# Side-chain swaps in a minibinder against a pyridoxamine 5'-phosphate oxidase-like protein

The target is a pyridoxamine 5'-phosphate oxidase-like protein from Actinomycetospora.

Target sequence: MSAVEHAVVDQLGTAEARALLMTAEFGRLAFIDGHGPTVEPFAFALEDTAEDTAIVIAVGTGSGARAAVGQTVAFEVDEIDPVRRTGWSVVAVGTLHGAPATVTARPEPWPDPDGELVLLRLPAERLTGRRLRRETRRAGRR

Starting binder sequence: NILRKFGVTLDDFRAIADGESMDDFIDRAFRRADPSLDTPENRRRLRSGLEKAVGILEEGRRQ

Co-folded model of the target and the binder:
């Protein structure tokens, strides 16, 4: 049987995006610094309760993200298979806060923890996502 | 992150939510990743993560 494979882009529901975030450990924070928009990668942990979903990141002294507390920011997480060209991307948008001392969701440090790390918390006030998948259809259309 | 370690995907969550045996999935996950990781503690951790994620999907479907 000859089959034709093609790419399909789906919008993810909030529940699907939440579930996917549970499978990931790293993402990218988009924020504004003194030179304009910028993006930095961070390890994160997920605070996901019946009431809230929030991203917790560990930020070192060399990152401008510490100064972005109070800013509306975006945190993007993805998993892309470069060979199959499939995967997903999820974006959490919200106001960045210092994490409370009681925070229990703690990311595994990256980079090496020789430097001081501060935990920041991003409630996912808006959570969206897209999935890129492959779909096989039987050859038969002219 | 135990879900990450075993490469759990959205399709896996959906399949379990749709009735695939979680125990069968867990057995398969260890075989595919690394059978030496198959310990009672890792099974509990993987099950707990799966139950939480599947629960989120099931809750979302009620809406």
């Amino acid at each position: 049987m000859s089959a034709v494979e093609h790419a399909v882009v789906d919008q993810l529901g909030t529940a699907e995006a939440r579930a996917l975030l549970m499978t990931a450990e790293f993402g990218r924070l988009a924020f504004i610094d003194g030179h304009g928009p910028t993006v930095e990668p961070f390890a994160f942990a997920l605070e996901d309760t019946a009431e809230d979903t929030a991203i917790v990141i560990a930020v070192g002294t060399g990152s401008g993200a510490r100064a972005a507390v109070g800013q509306t920011v975006a945190f993007e997480v993805d998993e892309i298979d470069p060979v199959r060209r499939t995967g997903w991307s999820v974006v959490a948008v919200g106001t960045l806060h210092g994490a409370p001392a009681t925070v229990t969701a703690r990311p595994e440090p990256w980079p090496d923890p020789d430097g001081e790390l501060v935990l920041l918390r991003l409630p996912a006030e808006r959570l969206t996502g897209r999935r890129l998948r492959r779909e096989t259809r039987r050859a038969g259309r002219r | 992150n135990i879900l990450r370690k075993f490469g759990v995907t959205l399709d896996d969550f959906r399949a379990i939510a749709d009735g695939e045996s979680m125990d069968d999935f867990i057995d398969r996950a260890f075989r595919r990743a690394d059978p030496s990781l198959d310990t009672p503690e890792n099974r509990r951790r993987l099950r707990s993560g799966l139950e939480k994620a599947v629960g989120i999907l099931e809750e979302g479907r009620r809406q």

All structures and binding outcomes described here are computed predictions, not measurements.

## Helices 2 and 4 at the interface

With K52S in helix 4, the binder is predicted to grip the target worse. The lysine lies against target M22 and hydrogen-bonds to the backbone of target D48. Serine is probably too short to reach either, though the variant cannot be placed reliably. The starting design remains the parent, the best design so far and the one that receives the next swap.

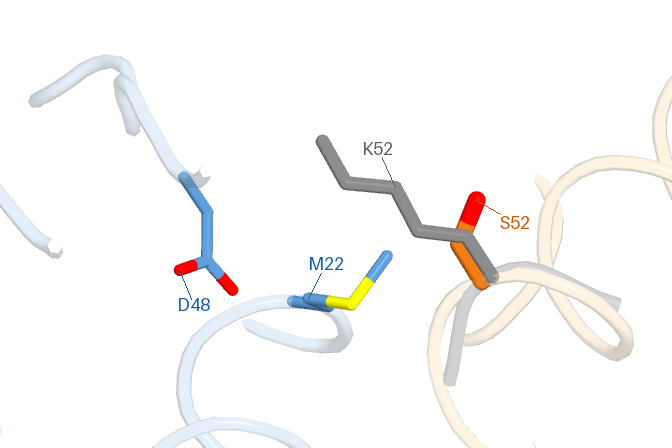
K52S beside target M22 and D48, with the old side chain in gray, the new one in orange and target residues in blue. Here and below, any dashes link polar atoms that lie close in one sampled model; the text goes by what most predictions agree on, which may be fewer bonds.

Taken on its own, F13Y in helix 2 appears to disfavor binding in the model. The phenylalanine rests on target A19 and T23. No dependable arrangement emerges for tyrosine, whose added hydroxyl may be hard to accommodate against this largely nonpolar patch.

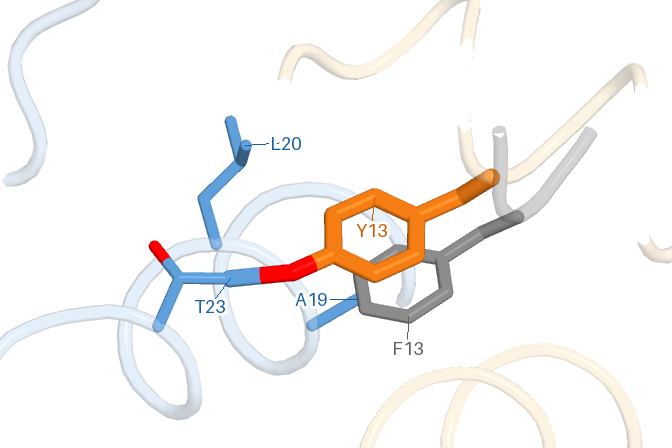
F13Y with target A19, L20 and T23.

The D11S variant, set against the parent, is a weaker predicted binder. This helix 2 aspartate forms a salt bridge with target R131. The variant's placement is uncertain, but neutral serine cannot supply that charge pairing, which may explain the loss.

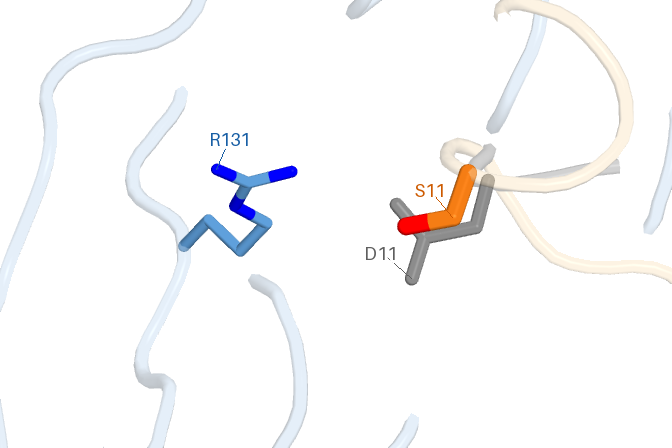
D11S beside target R131.

With A53W in helix 4, the modelled grip loosens. The small alanine sits directly against target M22. The tryptophan variant finds no convincing fit, suggesting that there is too little room for its double ring.

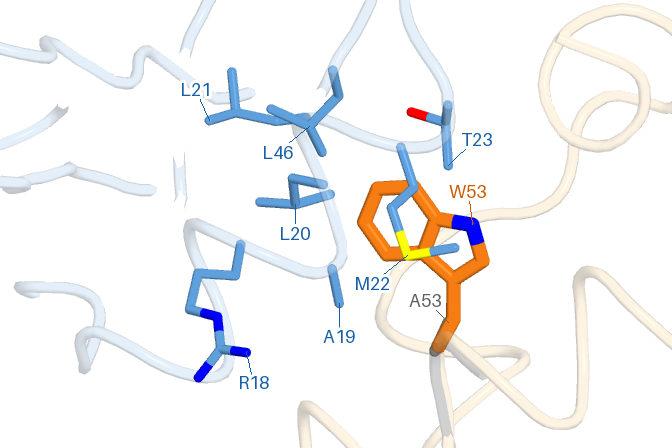
A53W laid onto the parent's pose, with target R18, A19, L20, L21, M22, T23 and L46.

## Helix 1 and its surroundings

By itself, F6L is predicted to favor binding, and this variant becomes the parent. Neither phenylalanine nor leucine keeps a consistent contact with the target here, so the contacts do not explain the gain.

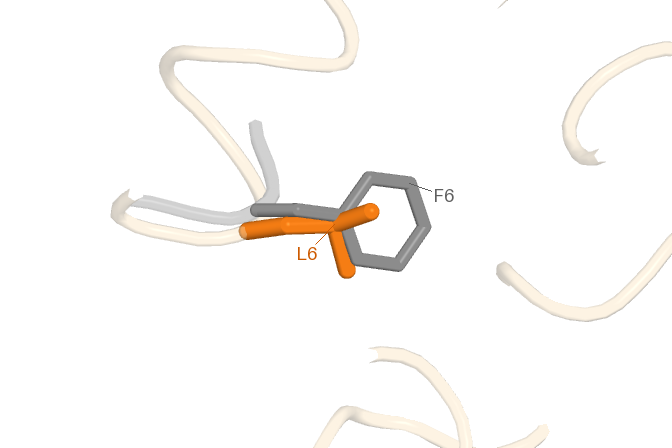
F6L, with no target residue close enough to be drawn.

Set against this new parent, the L3F variant is computed to bind more weakly. Leucine touches target M22 and T23, while phenylalanine keeps only T23. Binder N1 also trades its hydrogen bonds with target M22, A24 and E25 for one to the T23 backbone. The larger ring seems to displace the binder's N-terminus, and new packing of binder A53 on target A19 and binder I56 on target M22 apparently fails to compensate.

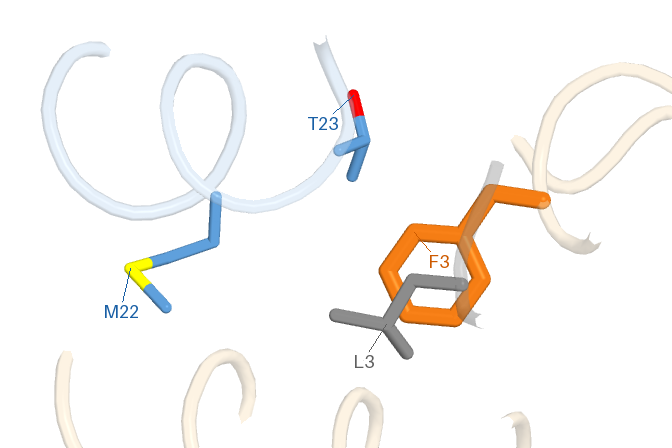
L3F with target M22 and T23.

With R4E, the binder is expected to grip far worse. The parent's arginine lies against target E25. Reversing the charge would put two acidic side chains together, so repulsion is a reasonable inference, although there is no trustworthy structure of the variant to confirm it.

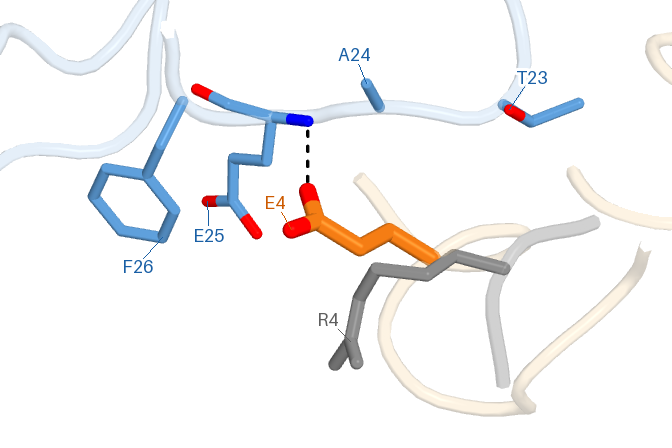
R4E with target T23, A24, E25 and F26.

On its own, L3K appears to disfavor binding strongly in the prediction. It replaces the leucine covering target M22 and T23 with a flexible, charged side chain, and no clear binding mode results. Together with L3F, this suggests that the site needs both nonpolar character and the proper shape.

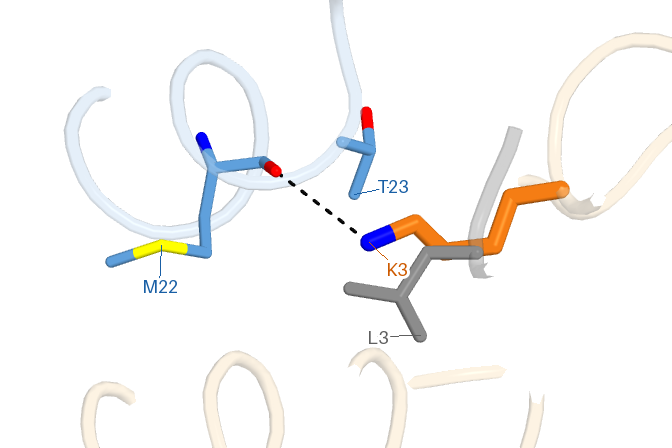
L3K with target M22 and T23.

## Around target A15, E16, A19 and R131

The R14Y variant is a far stronger predicted binder than the parent, and the swap joins F6L. In helix 2, the arginine forms a salt bridge with target E16 but also sits near the positive charge of target R131. Tyrosine hydrogen-bonds to E16 and packs against it, likely keeping a useful partner while removing the repulsion. A salt bridge is best judged together with the charges around it.

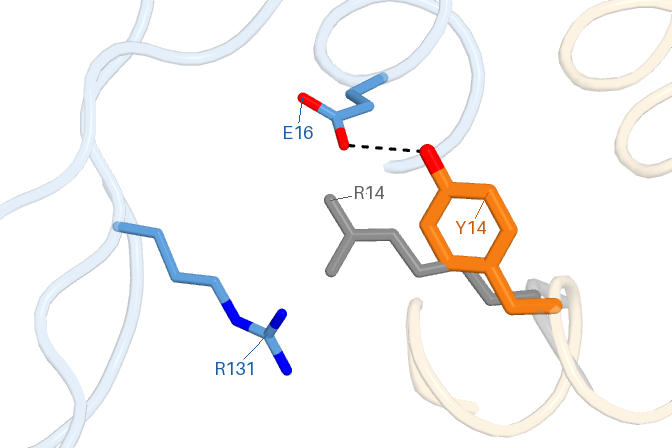
R14Y with target E16 and R131.

With I56E in helix 4, the computed grip is far worse. Isoleucine contacts target A15 and R18, whereas glutamate retains only R18. Binder A53 gains contact with target A19, but binder L57 loses it, and binder K52 loses its hydrogen bond to target D48. Even beside an arginine, this position seems to need nonpolar packing more than an opposite charge.

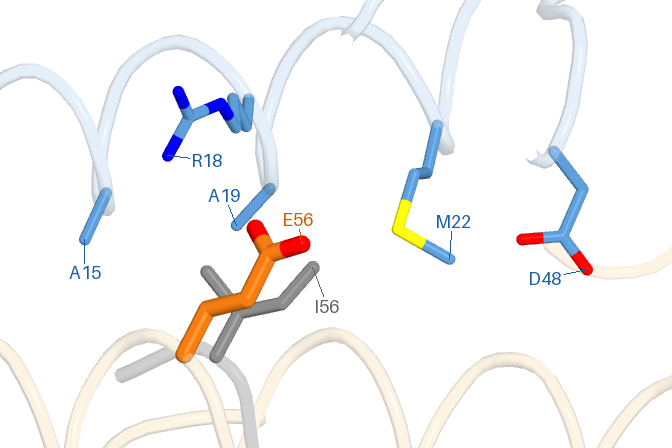
I56E with target A15, R18, A19, M22 and D48.

Taken alone, F13V sharply disfavors modelled binding. Valine no longer holds the contacts that the ring makes with target A19 and T23. Hydrophobicity alone seems insufficient: considered with F13Y, the result points to a need for phenylalanine's reach without a polar tip.

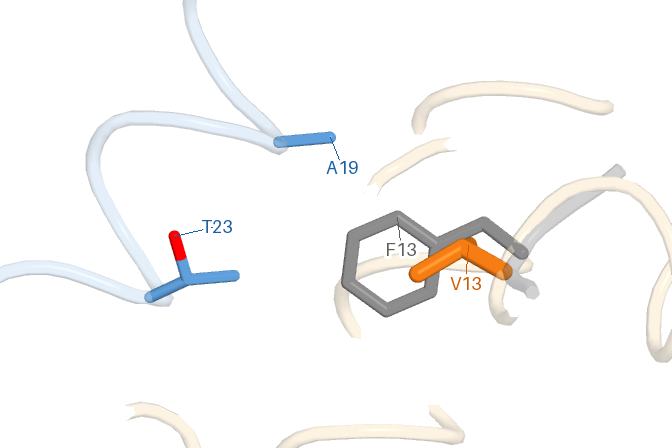
F13V with target A19 and T23.

Compared with the parent, the D11W variant is predicted to be a much weaker binder. Tryptophan still lies against target R131, but the salt bridge is gone. Since small and large neutral replacements both fare worse, the negative charge is probably what matters.

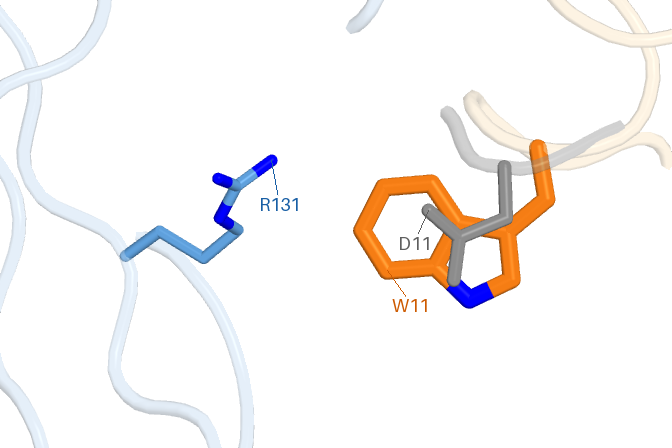
D11W beside target R131.

With I56L, the binder is expected to grip about the same, and the parent keeps its isoleucine. Leucine retains target R18 but loses A15, and binder L57 loses contact with target A19. Those losses also occur with I56E, so that swap's large penalty more likely stems from introducing a charge.

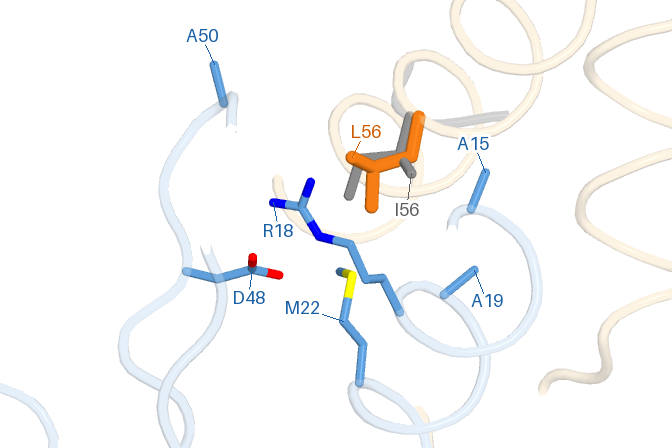
I56L with target A15, R18, A19, M22, D48 and A50.

## Around target M22 and outward to helix 3

Taken together, V8N and G49E appear to disfavor predicted binding heavily. In the parent, loop residue V8 grazes target T23, and G49 in helix 4 just brushes target M22. Neither replacement makes a lasting contact, and binder K52 loses both its packing and its hydrogen bond with target D48. The cost cannot be assigned to either swap alone.

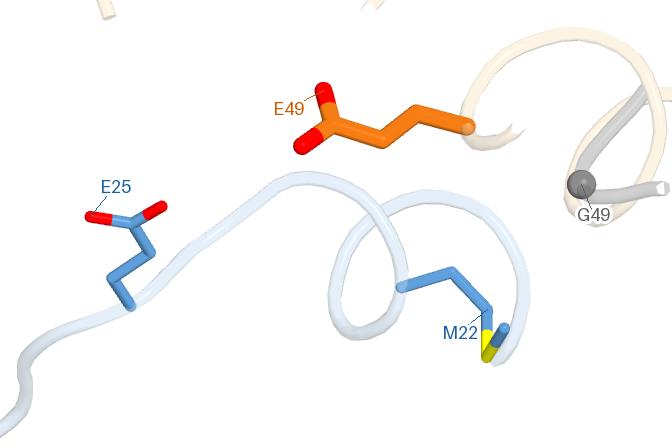
G49E with target M22 and E25.

The variant combining G49D and K52Q is a stronger computed binder than the parent, and both swaps are carried forward. Aspartate now rests against target M22, which glycine hardly reaches. Glutamine keeps the lysine's contact with M22 while giving up those with target D48. Fuller coverage of the methionine may explain the gain, but neither swap is tested separately.

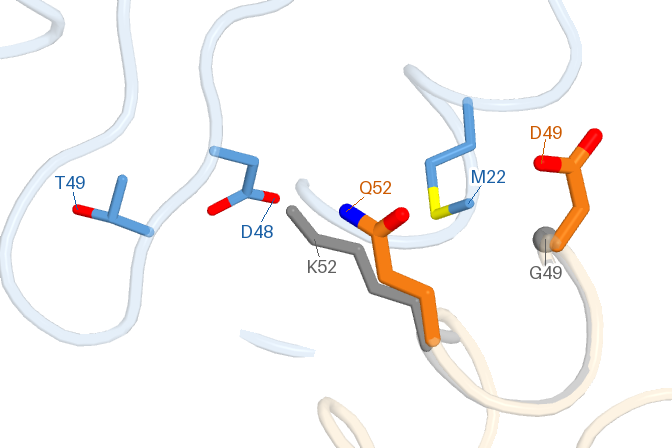
G49D and K52Q with target M22, D48 and T49.

With R32N in helix 3, the predicted grip is about the same, and the parent is retained. Neither side chain engages the target consistently, which fits the neutral result.

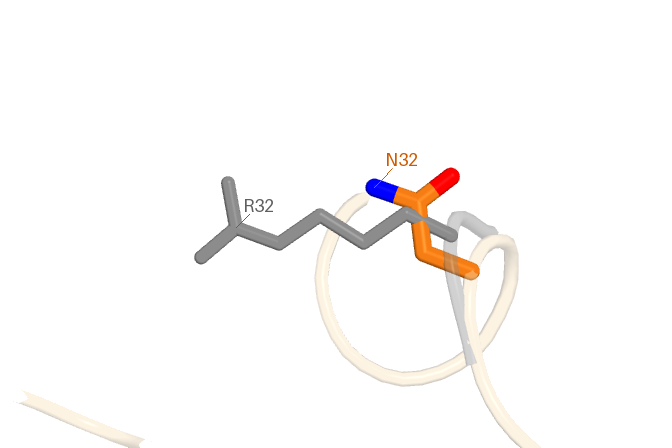
R32N, with no target residue near enough to be drawn.

## The whole interface

The best design carries F6L, R14Y, G49D and K52Q. It is predicted to bind far better than the starting design, and its interface is modelled with confidence.

Final binder sequence: NILRKLGVTLDDFYAIADGESMDDFIDRAFRRADPSLDTPENRRRLRSDLEQAVGILEEGRRQ

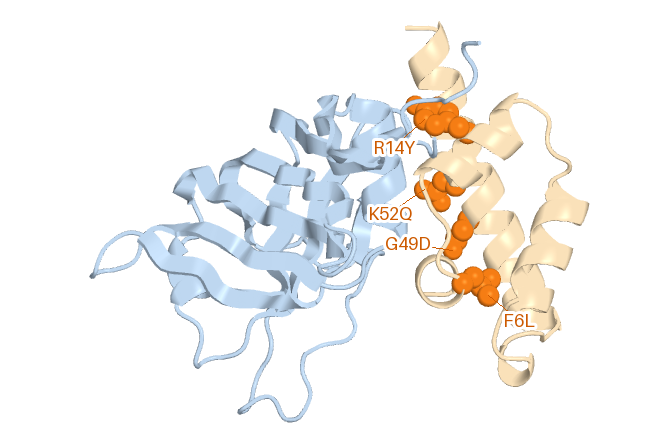
The final complex, with the target in pale blue, the binder in pale orange and the side chains that differ from the start as orange spheres.

The predictions favor closely fitted nonpolar side chains along the target surface from A15 to T23. On the binder, that means leucine at 3, phenylalanine at 13, a small alanine at 53, and isoleucine or leucine at 56. Binder L10 and L57 add packing and N1 supplies hydrogen bonds, although these three are never varied. Leucine is preferred to phenylalanine at 6 for reasons the contacts do not reveal.

Around this core, the predictions favor side chains matched to their neighbors: binder R4 beside target E25, binder D11 paired with target R131, and a neutral, hydrogen-bonding Y14 against target E16. Binder D49 and Q52 are favored as a pair around target M22.

The predictions argue against lysine at 3, an acid at 4 or 56, extra bulk at 3 or 53, a shorter or hydroxyl-tipped side chain at 13, loss of the charge at 11, serine at 52, and the V8N and G49E pair.